# A nanobody against an Activator of Hsp90 ATPase homologue domain

The target is the Activator of Hsp90 ATPase homologue 1/2-like C-terminal domain-containing protein from Paracoccaceae.

Target sequence: MTPVEKTLLVPLHPDAAFDLFTAGMAAWWPLDSHSMTAQTAGGAAEDVTVEPFEGGRIYETMPNGATSDWATITDWTPGARLAFDWYVGRDPSQATQVSVTFLPEGNGTRVELVHDGFDRLPDGAQMRGNYHMGWDMVLGARYGGAARARAA

Starting nanobody, numbered sequentially along the chain: EVQLLESGGGLVQPGGSLRLSCAASGRTFDIDAVGWFRQAPGKGREFVATIRLSMYILYYGDSVKGRFTISRDNSKNTAYLQMNSLRAEDTAVYYCAAADGSKSGLALPEEYDYWGQGTQVTVSS

A model of the two together, with the target as the first chain:
Amino acid sequence: MTPVEKTLLVPLHPDAAFDLFTAGMAAWWPLDSHSMTAQTAGGAAEDVTVEPFEGGRIYETMPNGATSDWATITDWTPGARLAFDWYVGRDPSQATQVSVTFLPEGNGTRVELVHDGFDRLPDGAQMRGNYHMGWDMVLGARYGGAARARAA
Amino acid sequence: EVQLLESGGGLVQPGGSLRLSCAASGRTFDIDAVGWFRQAPGKGREFVATIRLSMYILYYGDSVKGRFTISRDNSKNTAYLQMNSLRAEDTAVYYCAAADGSKSGLALPEEYDYWGQGTQVTVSS
């Protein structure tokens, strides 16, 4: 099963594109629909936090103060690459793998996302199909839209 | 308008398995969530499982976690509930429900716009 691969050109320097993807995630991630808060009590997650180091977590903070882990970071290379084990709504033993690279291109950055590891899961083929479409919204529309707005 | 049709219910012994299907038809392009709920006689609807289709985000009720699995076949517009290690307390009418991408609170039945007619699951020795 081939990985999901997405490429996006954004009008930000690689350091800024990386920072928006990580420290700025709460500004673009659809917290009102793609969060454990939305899956349960409803409404938006209050925040999402990306801990800035290898072994750090990506996690949401719910309105009641509880947290829910989404990912564990496996590569933290500021301005260049982020990778993480992704397990939102699942046990970490059922993680898939996401990597995001930030490459200078023209006056901006080519952002390349690779999502893999679906073969290890019983429902991996369906999950891959949904992420193929889901990353178009989350990376393409939301992250890309936030990057364009920041550059303007 | 979206139509949902559940199938796969029936009589099963404790410890057995069933797989429920929820086939969606009609104007399905805006649907981004499918939930399973159940209702035993004299009880309210109990949340069973939900999936946010974009990015495949799952959530299960405490009473079924580890025993039931929700999944989706996108090519057939069909969601599934695999029910393993069935117990007498799982006896109920099972309903699938669907909502568009603007909805949250997916464990709450009032957030779903479309409902199937239900399929009976009976767990009896």

All structures and binding outcomes here are computed predictions, not laboratory measurements.

## CDR3 beside the target's Ala38

Problem: The binder's Leu106, in CDR3, rests against the target's Gln39 and shares a backbone hydrogen bond with Ala38. How does the substitution L106V fare?

Solution: Predicted binding is weaker, so the starting design remains the parent, on which each step builds. Valine keeps both contacts, while the binder's Ser104 trades packing on the target's Ala38 for a hydrogen bond to its Asp32 backbone. Valine's branching near the main chain may suit this loop less well.

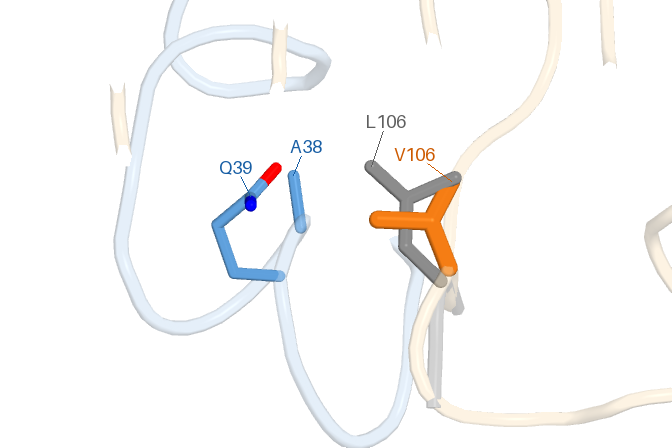
L106V beside the target's Ala38 and Gln39, with the old side chain gray, the new one orange and target residues blue. Only one of the repeated predictions is pictured each time, with dashes for its possible hydrogen bonds; the text follows the consensus of the predictions, so the two can differ.

Problem: The binder's Gly105 touches the target only through a backbone hydrogen bond with Ala38. What does G105R do?

Solution: It comes out ahead in the prediction and becomes the parent. Arginine keeps that bond and lies against the target's Ala41 and Gly43, and the binder's Leu106 gains a backbone bond with Thr40. The added surface probably outweighs the loss of backbone bonds from CDR2 to the target's Asn130 and Gln39.

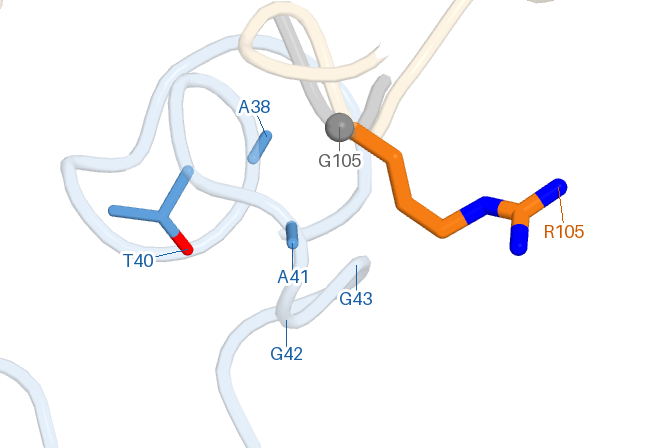
G105R with the target's Ala38, Thr40, Ala41, Gly42 and Gly43.

## CDR2 around the target's His34

Problem: The binder's Arg52 packs against the target's Ser33 and hydrogen-bonds to its backbone. Can lysine stand in, as R52K?

Solution: The variant falls far behind in the prediction, with no reliable binding pose. Lysine keeps the charge, so arginine's flat guanidinium group, a versatile hydrogen-bond donor, is probably what matters.

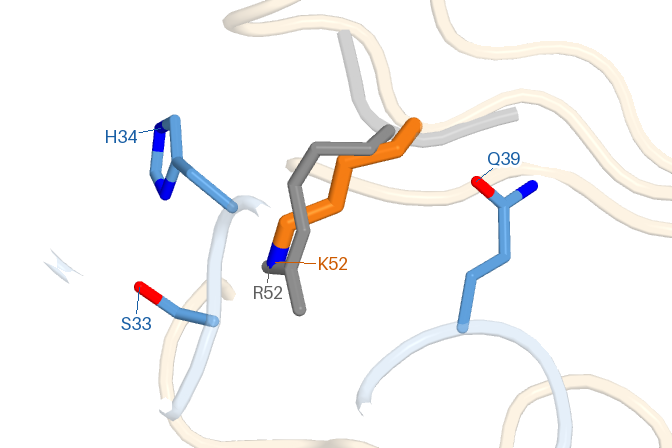
R52K near the target's Ser33, His34 and Gln39.

Problem: The binder's Ile57 sits among the target's His34, Gln39 and Val88. What follows from I57A?

Solution: Predicted binding is much weaker, and the complex cannot be modelled with confidence. Alanine's methyl group likely leaves a gap where a larger nonpolar side chain fits.

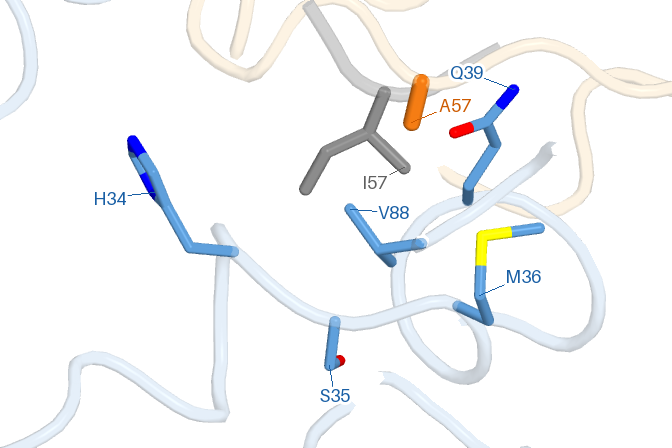
I57A among the target's His34, Gln39 and Val88.

Problem: The binder's Met55 fills a pocket formed by the target's Trp29, His34, Tyr131, Gly134, Trp135 and Val138, and its backbone bonds to Tyr131. How does M55S compare?

Solution: It comes out far behind in the prediction, and its placement is uncertain. Small, polar serine would presumably leave this largely aromatic pocket unfilled.

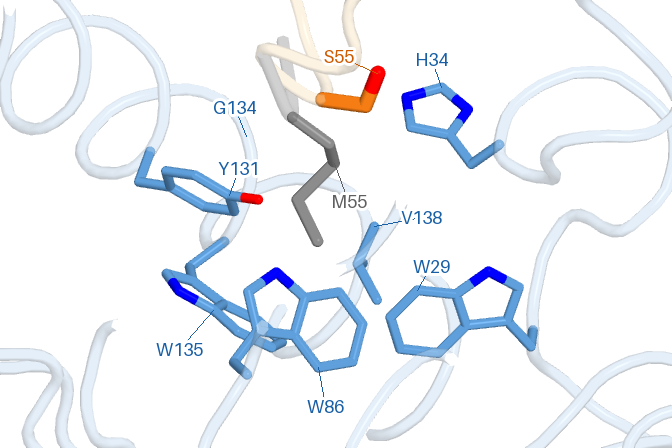
M55S, laid onto the parent's pose, with target residues including Trp29, Tyr131 and Trp135.

Problem: Back at the binder's Ile57, against the target's His34, Gln39 and Val88, what does I57L bring?

Solution: Predicted binding is stronger, and the substitution is carried forward. Leucine touches the same residues, and the binder's Leu53 regains its backbone hydrogen bond to the target's Asn130. Moving the branch outward while keeping the nonpolar bulk may let CDR2 settle more comfortably.

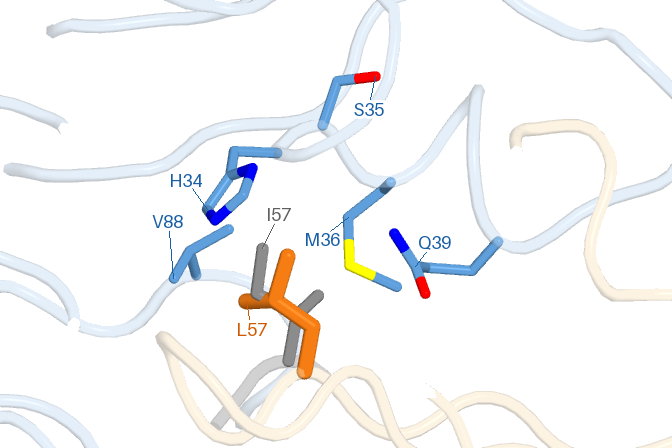
I57L with the target's His34, Gln39 and Val88.

## Along the target's Asp32 to Ala44 stretch

Problem: The binder's Leu108, in CDR3, leans on the target's Ala41. What happens with L108F?

Solution: The prediction puts it far behind the parent. Phenylalanine still meets Ala41, but the binder's Leu106 loses its backbone bond with the target's Thr40. The ring may nudge CDR3 out of place, though the contacts hardly explain so large a drop.

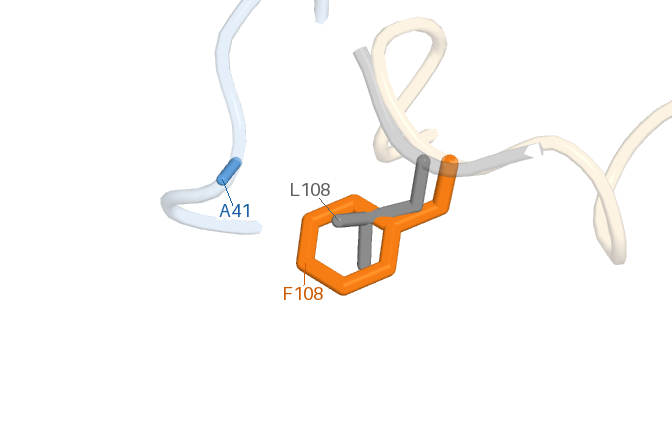
L108F beside the target's Ala41.

Problem: The binder's Tyr59, in CDR2, lies against the target's Gln39 and Thr40. What is the effect of removing its hydroxyl with Y59F?

Solution: Predicted binding is far weaker, and no dependable pose emerges. The hydroxyl has no evident hydrogen bond to the target, so the contacts leave this result unexplained.

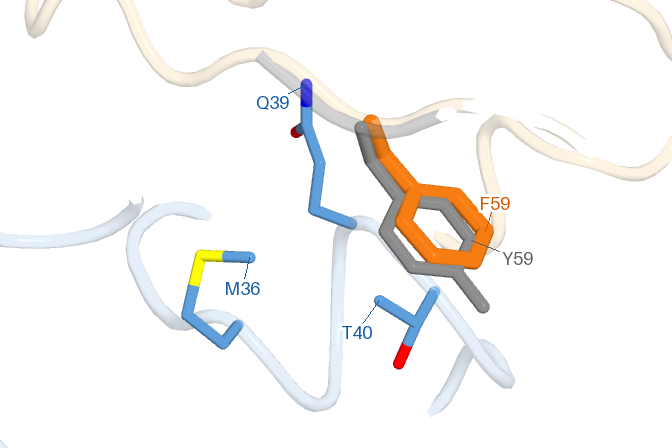
Y59F near the target's Met36, Gln39 and Thr40.

Problem: The binder's Gly101, in CDR3, only grazes the target's Ser33. Does G101A make a difference?

Solution: Predicted binding is essentially unchanged, and the parent stays. Alanine makes the same glancing contact, so there seems to be room for a methyl group but little for it to grip.

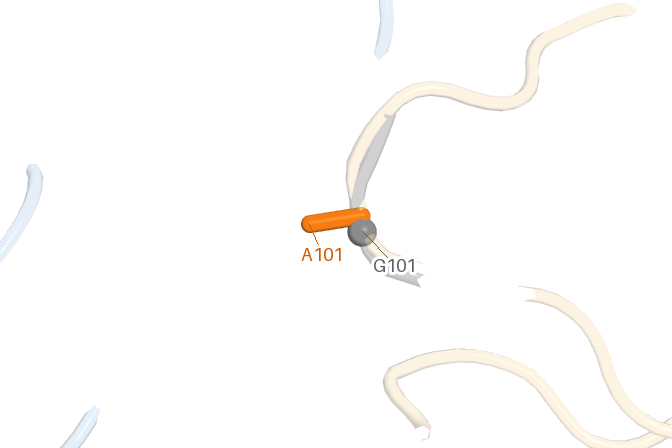
G101A, with no target residue close enough to be drawn.

Problem: The binder's Asp32, in CDR1, just brushes the target's His34. What comes of reversing its charge with D32R?

Solution: This variant trails far behind in the prediction. Arginine makes no consistent contact with the target. The interface contacts offer no explanation, though aspartate may help arrange the binder's own loops.

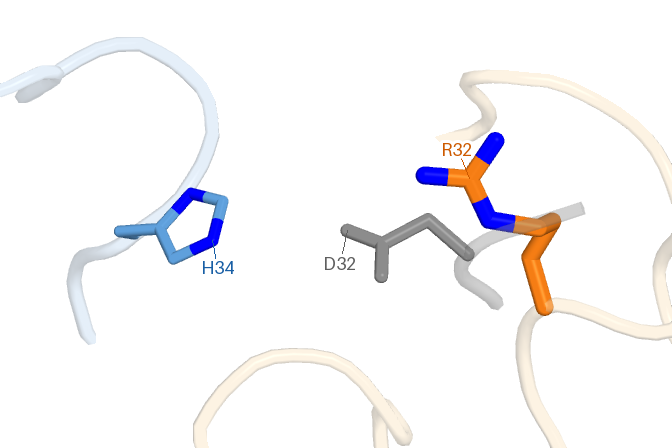
The binder's D32R substitution near the target's His34.

Problem: The binder's Ser54, in CDR2, hydrogen-bonds to the target's His34. How does S54A perform?

Solution: Predicted binding is much weaker. Alanine touches His34 but cannot supply that bond. The binder also loses Arg52's packing on Ser33, Asn74's hydrogen bond to Gln126 and Ser104's bond to the target's Asp32, suggesting that the hydroxyl helps align the wider interface.

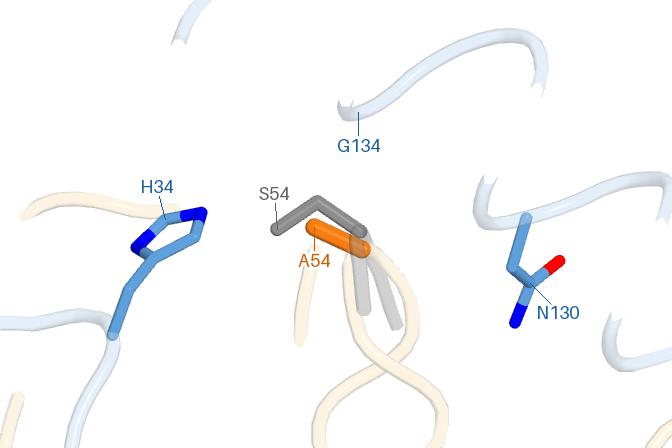
S54A with the target's His34, Asn130 and Gly134.

Problem: The binder's Ser104, in CDR3, hydrogen-bonds to the backbone of the target's Asp32. What does S104L do?

Solution: It ends up far behind in the prediction, without a trustworthy pose. Leucine has no hydroxyl for that bond and may be too bulky so close to the target's main chain.

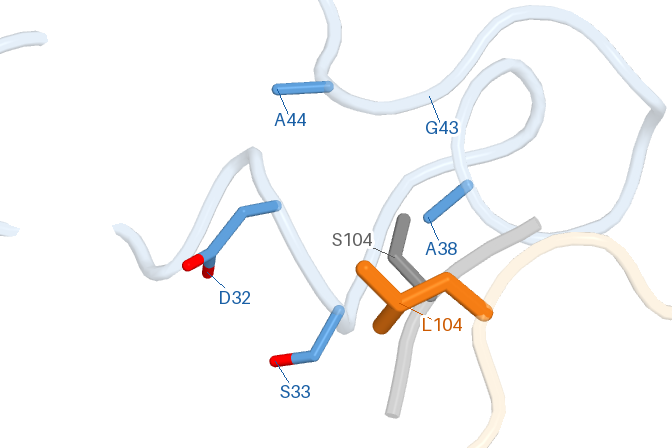
S104L near the target's Asp32, Ser33, Ala38, Gly43 and Ala44.

## The aromatic pocket and the surfaces flanking it

Problem: In the parent, the binder's Met55 contacts the target's Trp29, His34, Tyr131, Trp135 and Val138. How does the pocket take M55F?

Solution: The variant comes out ahead in the prediction and is the new parent. Phenylalanine keeps those contacts and the backbone bond to Tyr131, and also reaches the target's Trp86 and Gly134. A broad nonpolar ring probably fills the pocket more fully than methionine, and far better than serine.

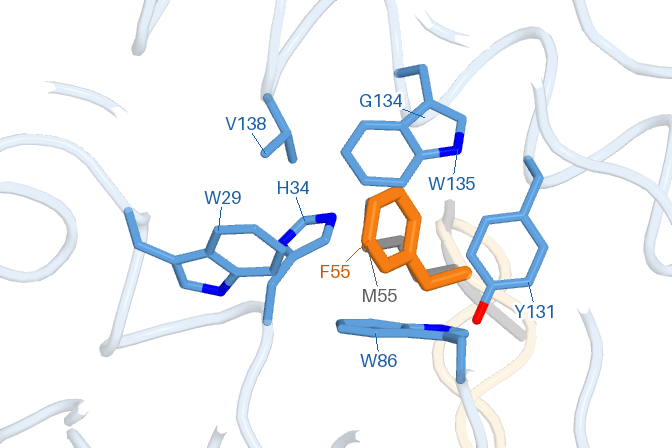
M55F among target residues including Trp29, Trp86, Tyr131 and Trp135.

Problem: The binder's Tyr56 hydrogen-bonds to the target's Asp123 and lies across Gln126, Met127 and Asn130. What is the result of Y56L?

Solution: Predicted binding is far weaker, with no convincing arrangement of the complex. Leucine lacks both the ring and the hydroxyl that bonds to Asp123, and either loss could contribute.

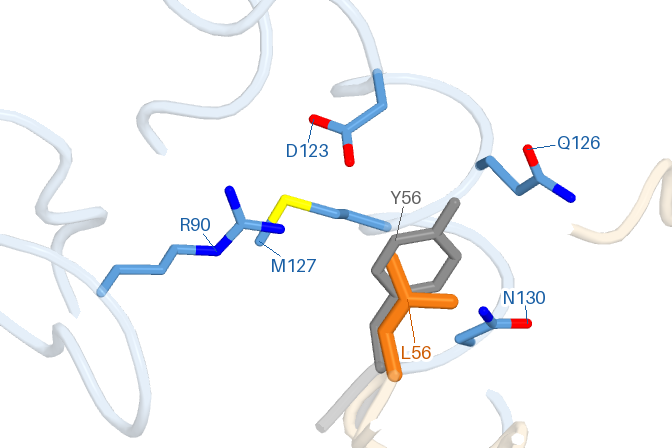
Y56L with the target's Asp123, Gln126, Met127 and Asn130.

Problem: The binder's Ala107, in CDR3, touches the target's Thr40 and shares a backbone bond with Gln39. What changes with A107S?

Solution: It finishes about level in the prediction and is not kept. Serine retains both contacts and adds a hydrogen bond to the target's Ala41 backbone, but the binder's Leu106 loses its bond with Thr40. The gain and loss may cancel.

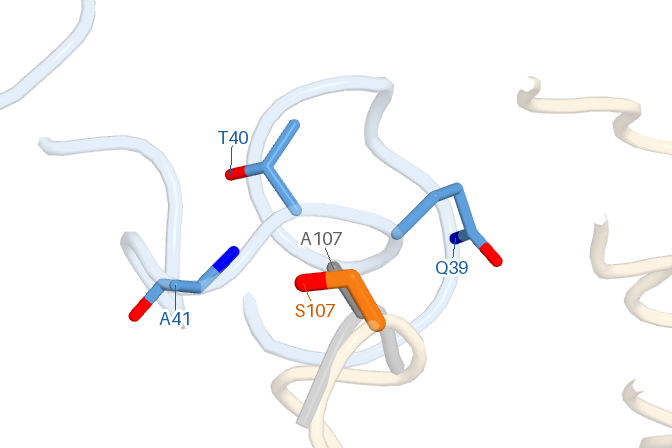
A107S beside the target's Gln39, Thr40 and Ala41.

Problem: Returning to the binder's Tyr56, bonded to the target's Asp123 and resting on Gln126, Met127 and Asn130, how does Y56F fare?

Solution: The prediction places it far behind, and its pose is unreliable. Phenylalanine differs from tyrosine only by the hydroxyl, which points to the Asp123 bond as the likely requirement that leucine also fails to meet.

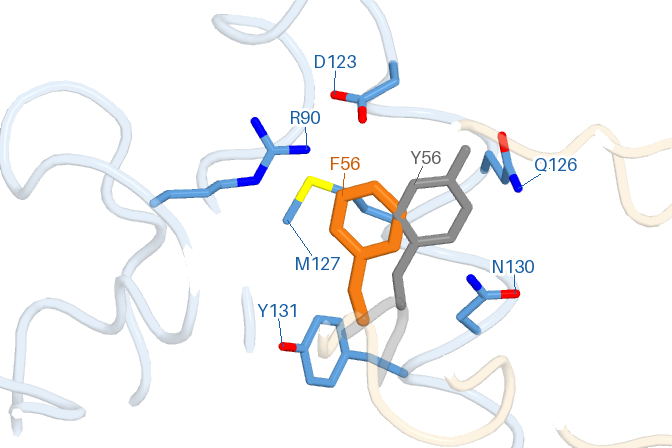
Y56F with target residues including Asp123, Gln126, Met127 and Asn130.

Problem: The binder's Leu57 nestles against the target's His34, Gln39 and Val88, with a backbone bond to Gln39. What about L57N?

Solution: Predicted binding is much weaker, and the variant finds no well-defined pose. Asparagine resembles leucine in shape but is polar. Together with the alanine result, this suggests that the site needs both bulk and nonpolar character.

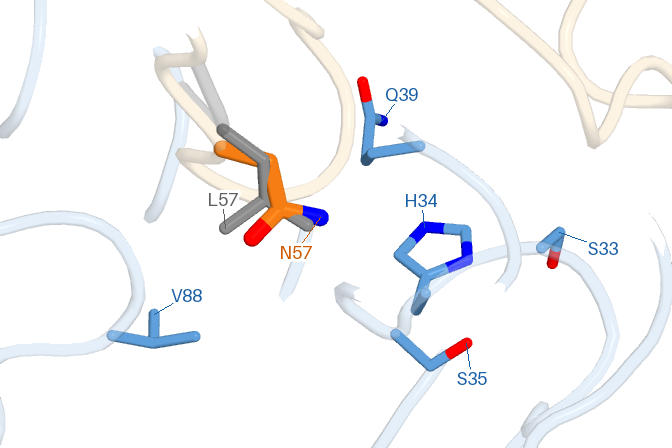
L57N near the target's His34, Gln39 and Val88.

## What this target wants

The best design carries G105R, I57L and M55F. Its predicted binding is far stronger than the starting nanobody's, and its interface is modelled with confidence.

Final sequence: EVQLLESGGGLVQPGGSLRLSCAASGRTFDIDAVGWFRQAPGKGREFVATIRLSFYLLYYGDSVKGRFTISRDNSKNTAYLQMNSLRAEDTAVYYCAAADGSKSRLALPEEYDYWGQGTQVTVSS

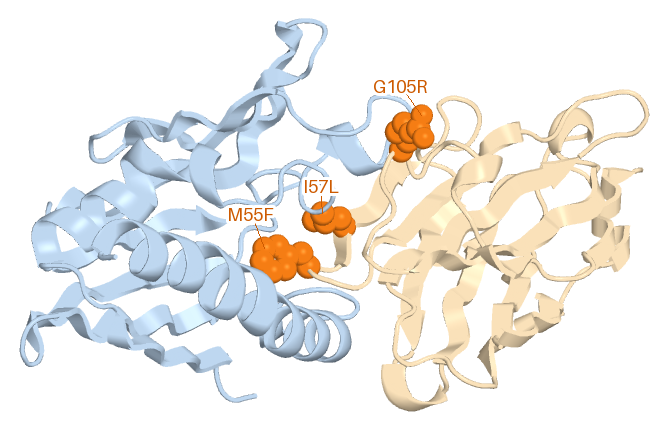
The final complex, with the target pale blue, the binder pale orange and side chains that differ from the start as orange spheres.

In the binder's CDR2, the predictions favor nonpolar bulk at two positions: phenylalanine at 55, in the target's aromatic pocket, and leucine at 57, against its His34, Gln39 and Val88. Around these they favor precise hydrogen bonds, from Arg52 to the target's Ser33 backbone, Ser54 to His34 and Tyr56 to Asp123.

In CDR3, they favor backbone pairing of binder residues 105 to 107 with the target's Ala38 to Thr40, with arginine at 105, leucine at 106 and 108, and a small hydroxyl-bearing side chain at 104. Alanine at 101 and serine at 107 are tolerated without predicted gain.

The predictions argue against small or polar side chains at binder positions 55 and 57, lysine at 52, added bulk at 104 or 108, reversing the charge of the binder's Asp32, and removing the hydroxyl from its Ser54, Tyr56 or Tyr59.